Designing a minibinder against a DUF4357 domain-containing protein

How can a small helical protein, rich in arginine and lysine, fit a surface that mixes acidic side chains with hydrophobic patches and lysines of its own? Opposite charges attract, but burying them costs their contact with water, and nonpolar groups need room to pack. Here that surface belongs to a DUF4357 domain-containing protein from Cytophagales, and the binder has 73 residues, in two helices joined by a loop. All structures and binding outcomes below are computed, not measured.

Target sequence: MEEFISHSKVLISTLGHKVFEEKREAKSPEQTQECYYIKAVRGADAQGEPTSDGFVVFEGSKVATSTTSSFSKSLLRLRNDLIDKGMIVQQNGEFQLVEDCIFSSPSTAASMVLGRSANGLQEWKLKGGTTLKKVETKND

Starting binder: SRRRRRRRLIRRLIRLAREIMRLRRELRRRKRRLKKMKRGSEAYIRARRAYIEVLVLKQKVRSDFYDTLRALQ

Computed backbone of the complex, before any changes:
Amino acid sequence: MEEFISHSKVLISTLGHKVFEEKREAKSPEQTQECYYIKAVRGADAQGEPTSDGFVVFEGSKVATSTTSSFSKSLLRLRNDLIDKGMIVQQNGEFQLVEDCIFSSPSTAASMVLGRSANGLQEWKLKGGTTLKKVETKND
Amino acid sequence: SRRRRRRRLIRRLIRLAREIMRLRRELRRRKRRLKKMKRGSEAYIRARRAYIEVLVLKQKVRSDFYDTLRALQ
Repeated sequence: MEEFISHSKVLISTLGHKVFEEKREAKSPEQTQECYYIKAVRGADAQGEPTSDGFVVFEGSKVATSTTSSFSKSLLRLRNDLIDKGMIVQQNGEFQLVEDCIFSSPSTAASMVLGRSANGLQEWKLKGGTTLKKVETKND
Repeated sequence: SRRRRRRRLIRRLIRLAREIMRLRRELRRRKRRLKKMKRGSEAYIRARRAYIEVLVLKQKVRSDFYDTLRALQ
């Protein structure tokens, strides 16, 4: 029975590894003219865009390697889930998304990227520096 | 029994892994099509919404995979 369980663990680990191997080559974040950017300390370097249901952070985006005391318990659980589930991988001292990931709001996405509590309307910016807040108020 | 439950969990993991790989290929295909579309068109808006729905589904299936893996331990 121990051998059967051991072989099954090897097979299951191989399946999990295969799920990640299709993403081994890290890509730069999606480069579109309508992307919003965050670039900050602790390795934060991300691109994304709002959706009707939240905010998508693109594959290849890097999240902060450490969190601050303002990073909530619920965000810490989500970050740990994303790492445990292989959505965020540690590679060359960086924490990188291996595929597009949707978050419930721009603020949740920004906080995840920055590793601290953050206002996504202020933190997410177009290439020219225009904040998400300014874009959303102009379009109203 | 324990043996029957464990075999069921293993079959579930295999099924979930296959689904994750299928959804990943589908997401890649959809993303390539979106890059070729005119932004702001009705077709683009509908296709992007559909892409987001598939992305949400894959995130749930991936979560189910790791929950099942934990249950096997």

Each variant is made from the running best, initially the starting binder. Residues belong to the binder unless marked as the target's.

1. Is predicted binding up, down or flat with arginine in place of Lys35 and isoleucine in place of Leu72? Flat, so neither change is kept. On the first helix, Lys35 forms a salt bridge with target Glu30, which arginine only grazes. On the second, isoleucine rests against target Ile12 as leucine does, preserving a hydrophobic contact.

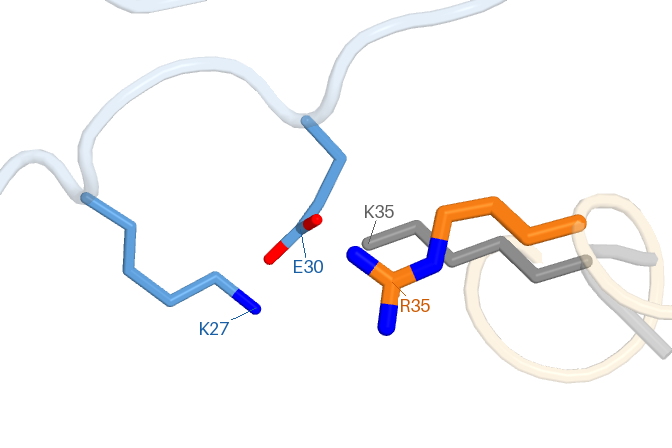
Arginine in place of Lys35 near target Lys27 and Glu30, with the old side chain gray, the new one orange and target residues blue. Only one of the repeated predictions is pictured each time, with dashes for its possible hydrogen bonds; the text follows the consensus of the predictions, so the two can differ.

2. Are isoleucine in place of Arg3 and phenylalanine in place of Arg6 good or bad for predicted binding? Neither, and the running best stands. Early in the first helix, the arginines lie against target Met1 and Ile5, respectively. Their replacements keep these partners, and phenylalanine adds target Ser8, but the closer match in hydrophobicity brings no evident benefit.

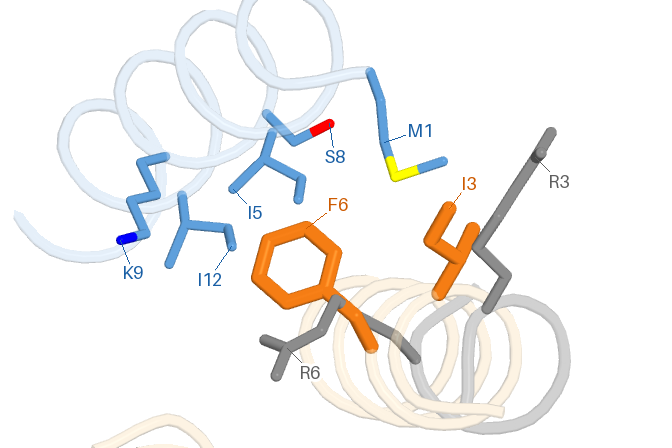
Isoleucine in place of Arg3 and phenylalanine in place of Arg6, with target Met1, Ile5 and Ser8.

3. How does a variant with glutamate in place of Leu55 and isoleucine in place of Phe65 compare with the running best? It is predicted to underperform by a wide margin and is dropped. On the second helix, Leu55 lies against target Asp100 and Phe65 against target Gly16. The variant cannot be placed reliably. Repulsion between glutamate and target Asp100 is plausible, but losing the aromatic ring may also matter.

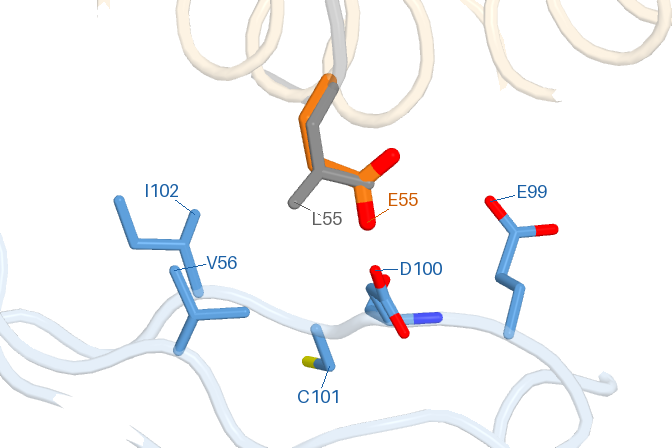
Glutamate in place of Leu55, overlaid on the earlier pose beside target Glu99, Asp100 and Ile102.

4. What is the binding verdict on leucine in place of Arg24 and histidine in place of Arg49? Indifferent: no real difference is predicted, and neither is kept. Arg24, on the first helix, pairs with target Glu22, whereas leucine meets target Glu99 in a shifted pose. On the second, histidine loses a faint contact with target Ser52. New packing, including Phe65 against target Ile12, may offset the lost charge pairing.

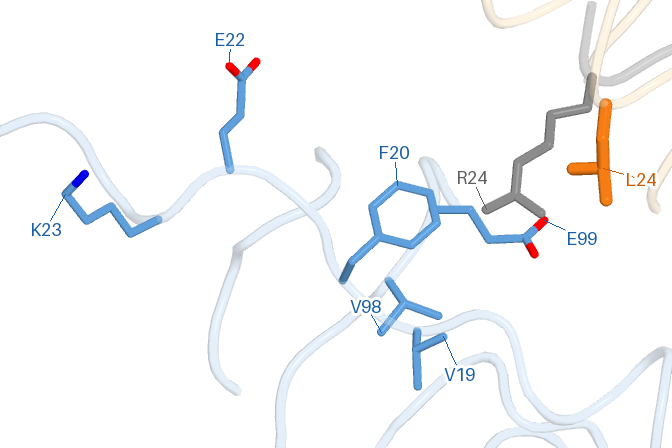
Leucine in place of Arg24, with target Glu22, Lys23 and Glu99.

5. Is tyrosine in place of Lys31 affinity-enhancing, affinity-reducing or affinity-neutral? Strongly affinity-reducing in the prediction, so lysine stays. Lys31 reaches from the first helix to form a salt bridge with target Asp100, and the variant has no dependable pose. This single change suggests that the acidic loop needs the positive partner, has trouble accommodating a ring, or both.

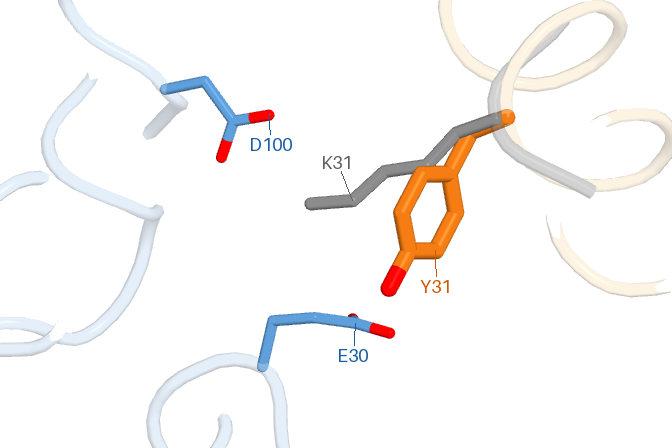
Tyrosine in place of Lys31, overlaid on the earlier pose with target Glu30 and Asp100.

6. Does binding go up, go down or stay flat with phenylalanine in place of Met21 and histidine in place of Lys31? Down, as modelled, and both are discarded. Met21, on the first helix, lies against target Lys18; the variant's contacts are uncertain. Mostly neutral histidine is probably a poor substitute in the bridge to target Asp100, which fits the tyrosine result, although phenylalanine could share the blame.

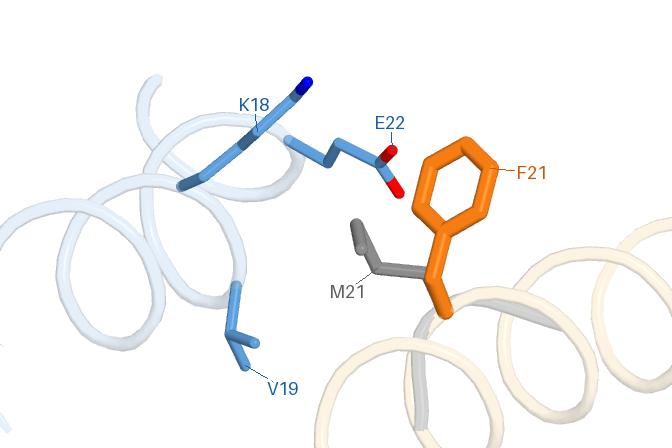
Phenylalanine in place of Met21, overlaid on the earlier pose with target Lys18, Val19 and Glu22.

7. Is lysine in place of Tyr66 good or bad for binding? Bad, by prediction, so it is not adopted. Tyr66, late in the second helix, sits against target Phe20 and Lys85. No trustworthy pose emerges with lysine, which may both sacrifice ring packing and repel target Lys85.

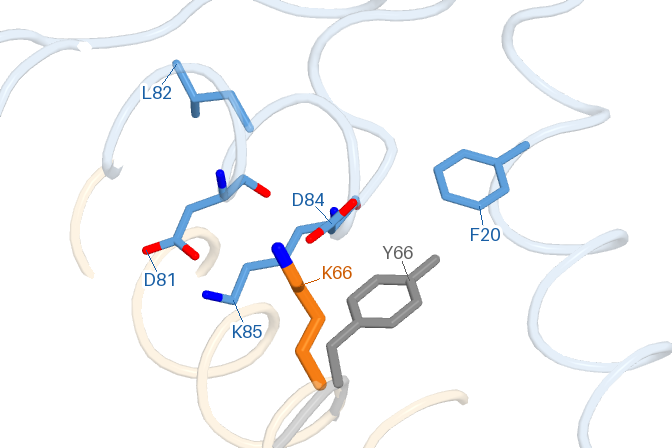
Lysine in place of Tyr66, overlaid on the earlier pose with target Phe20, Asp81 and Lys85.

8. How does alanine in place of Val56 fare against the running best? It is predicted to outperform it, and the variant becomes the running best. Valine, in the middle of the second helix, presses against target Ile102, which alanine hardly reaches. Leu55 now meets target Ile102, and Phe65 meets target Val19. The smaller side chain may let the surrounding helix settle more snugly.

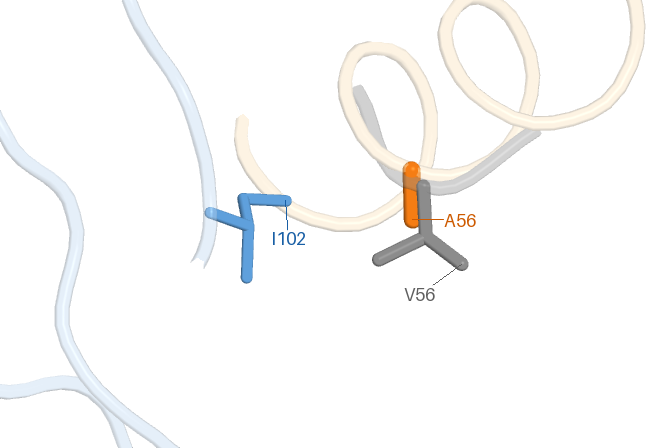
Alanine in place of Val56, beside target Ile102.

9. What is the verdict on phenylalanine in place of Leu27? Indifferent: computed binding hardly moves, and leucine stays. Leu27, on the first helix, has no lasting target contact, while the ring reaches target Asp100. Meanwhile Ile14 loses target Leu15. A nonpolar ring probably gains little from touching a carboxylate.

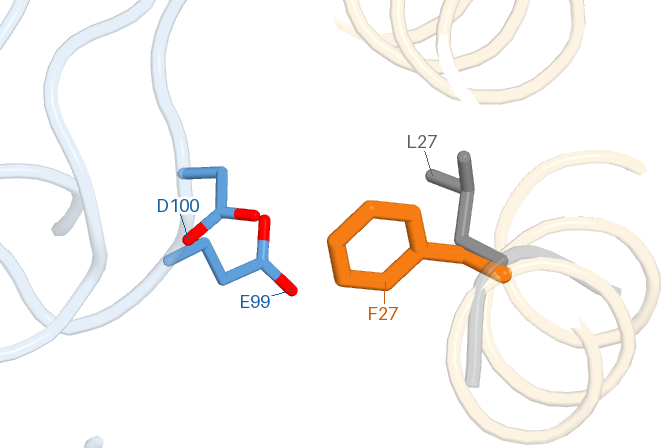
Phenylalanine in place of Leu27, with target Glu99 and Asp100.

10. Does isoleucine in place of Lys58 enhance affinity, reduce it or leave it alone? It reduces predicted affinity and is rejected. From the second helix, Lys58 forms salt bridges with target Glu22 and Glu99, while isoleucine merely brushes the latter. The pose shifts, and Arg24 leaves target Glu22 for target Glu99. These acids appear to favor a long, positive side chain between them.

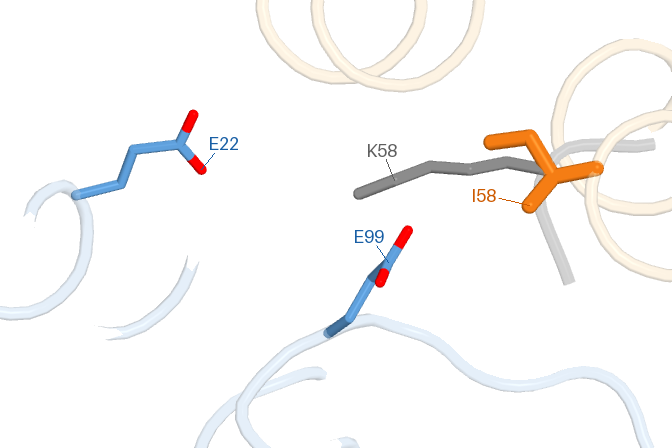
Isoleucine in place of Lys58, with target Glu22 and Glu99.

11. Is predicted binding up, down or flat with histidine in place of Lys35 and isoleucine in place of Ser63? Flat, leaving the running best as it is. Histidine gives up the salt bridge to target Glu30. On the second helix, isoleucine trades serine's hydrogen bond to target Lys85 for a glancing touch. Neither polar link seems essential.

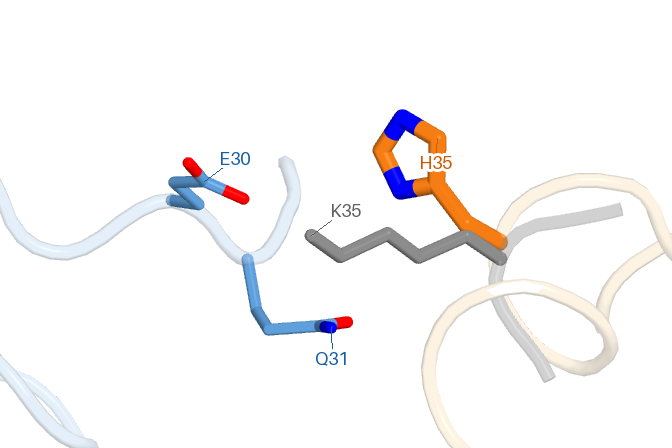
Histidine in place of Lys35, with target Glu30 and Gln31.

12. Is leucine in place of Ile52 good or bad for modelled binding? Neither, so isoleucine remains. Both isomers nestle against target Thr51 and Val56 from the second helix, suggesting that this patch accepts either branching pattern in a hydrophobic side chain of this size.

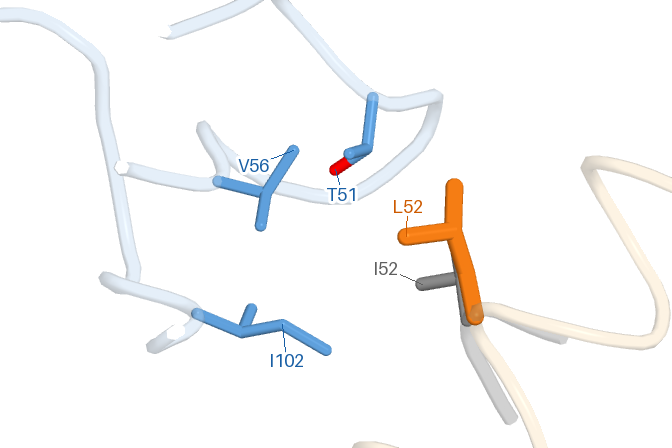
Leucine in place of Ile52, with target Thr51, Val56 and Ile102.

13. How does isoleucine in place of Arg62 compare with the running best? It is expected to outperform it and is carried forward. Arg62, on the second helix, touches target Lys85 and Met87, hydrogen-bonds to the former's backbone and pairs with target Glu99. Isoleucine keeps only the packing against target Lys85, while Arg24 switches from target Glu22 to target Glu99. The gain may come from removing a positive charge beside a lysine while the acid still has a partner.

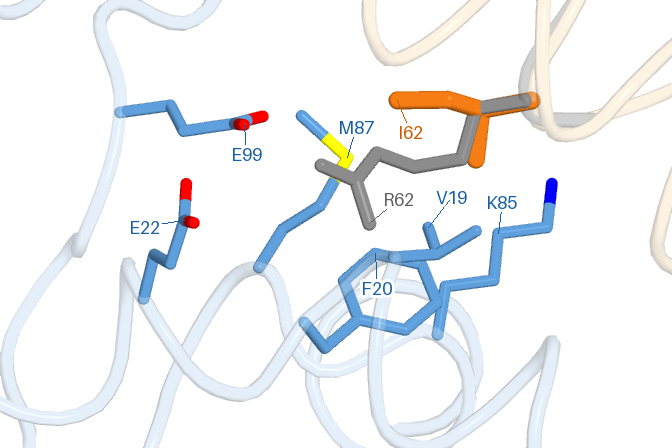
Isoleucine in place of Arg62, with target Lys85, Met87 and Glu99.

14. What is the binding verdict on tyrosine in place of Leu55? Unfavorable: much weaker binding is predicted, and leucine stays. Leu55 fits against target Asp100 and Ile102, whereas the variant finds no convincing placement. The ring may be too bulky. Together with the earlier glutamate variant, this suggests a site suited to a medium-sized nonpolar group.

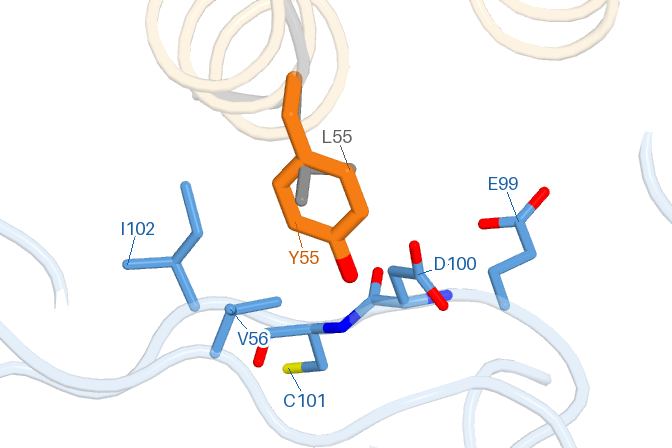
Tyrosine in place of Leu55, overlaid on the earlier pose with target Val56, Asp100 and Ile102.

15. Are aspartate in place of Ser63 and phenylalanine in place of Tyr66 affinity-enhancing, affinity-reducing or affinity-neutral? Affinity-enhancing, as computed, and both join the running best. Serine by now only skims target Lys85; aspartate forms a salt bridge with it, despite the like charge of target Asp81 nearby. Phenylalanine retains tyrosine's contact with target Lys85 but not target Phe20. The pose shifts, bringing Met21 onto target Leu15 and Phe65 onto target Ile12 as some first-helix contacts lapse. The new bridge may help, but neither change can be credited alone.

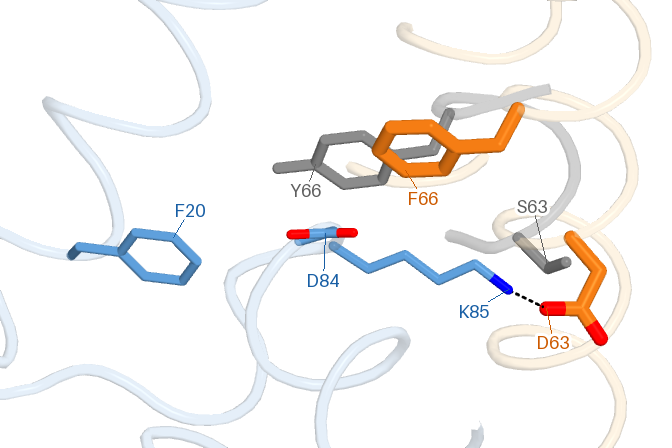
Aspartate in place of Ser63 and phenylalanine in place of Tyr66, with target Phe20, Asp84 and Lys85.

16. Is binding up, down or flat with tryptophan in place of Tyr44? Flat in the prediction, so tyrosine is retained. Early in the second helix, Tyr44 only grazes target Glu49, and tryptophan makes no consistent contact. The position appears peripheral.

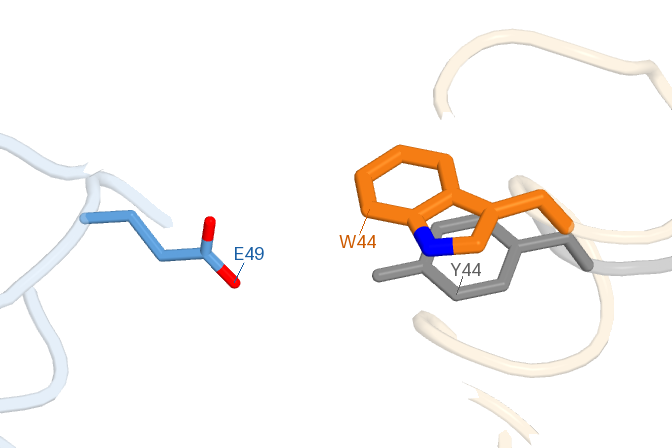
Tryptophan in place of Tyr44, with target Glu49.

17. Is tryptophan in place of Tyr44 good or bad for binding when combined with arginine in place of Ala50? Neither, as modelled, and the pair is set aside. Tryptophan again loses the light touch on target Glu49, and position 50, on the same helix, holds no stable contact with either side chain. Contacts appear elsewhere, including Gln59 with target Cys101, but do not translate into a gain.

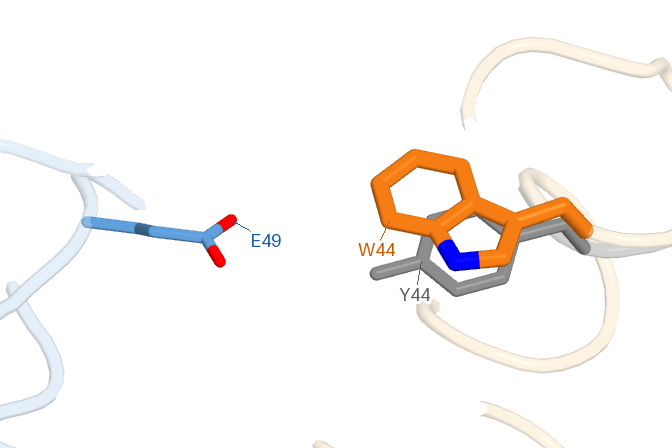
Tryptophan in place of Tyr44 in the paired variant, with target Glu49.

18. How do glutamate in place of Ile14 and arginine in place of Lys35 fare against the running best? The variant is predicted to match it and is not kept. Neither original first-helix residue now engages the target steadily, and the replacements just brush target Leu11 and Glu30, respectively. As the pose shifts, Leu69 gains target Ile12 and Met21 loses target Leu15, perhaps an even trade.

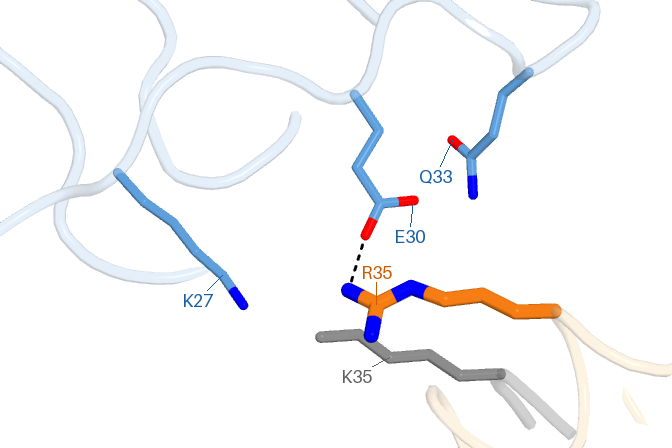
Arginine in place of Lys35, with target Lys27, Glu30 and Gln33.

The best design overall is variant 15, carrying alanine in place of Val56, isoleucine in place of Arg62, aspartate in place of Ser63 and phenylalanine in place of Tyr66. Its predicted binding is far better than the starting binder's, and its interface is modelled with confidence.

Final binder: SRRRRRRRLIRRLIRLAREIMRLRRELRRRKRRLKKMKRGSEAYIRARRAYIEVLALKQKVIDDFFDTLRALQ

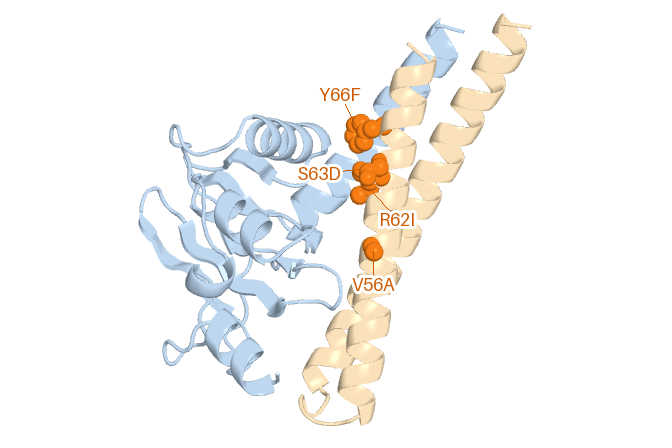
The whole final complex, with the target pale blue, the binder pale orange and side chains that differ from the start as orange spheres.

What does this target want from a binder? The predictions favor long, positive side chains facing its acidic loop: Lys31 for target Asp100, and Lys58, joined by Arg24, for target Glu99. Beside these they favor aliphatic packing of modest size, with leucine at 55, alanine at 56 and isoleucine or leucine at 52. Around target Lys85 they favor nonpolar Ile62 and the combination of acidic Asp63 with aromatic Phe66. Arg48 pairs with target Glu49, Tyr51 hydrogen-bonds to target Asp100 and Gln59 to the backbone of target Ile102, although no variant tests these links.

The changes tried at positions 3, 6, 35 and 44 make little predicted difference. The predictions argue against replacing Lys31 or Lys58 with neutral residues, placing a positive charge at 62 or 66, and putting a bulky ring, or probably an acid, at 55.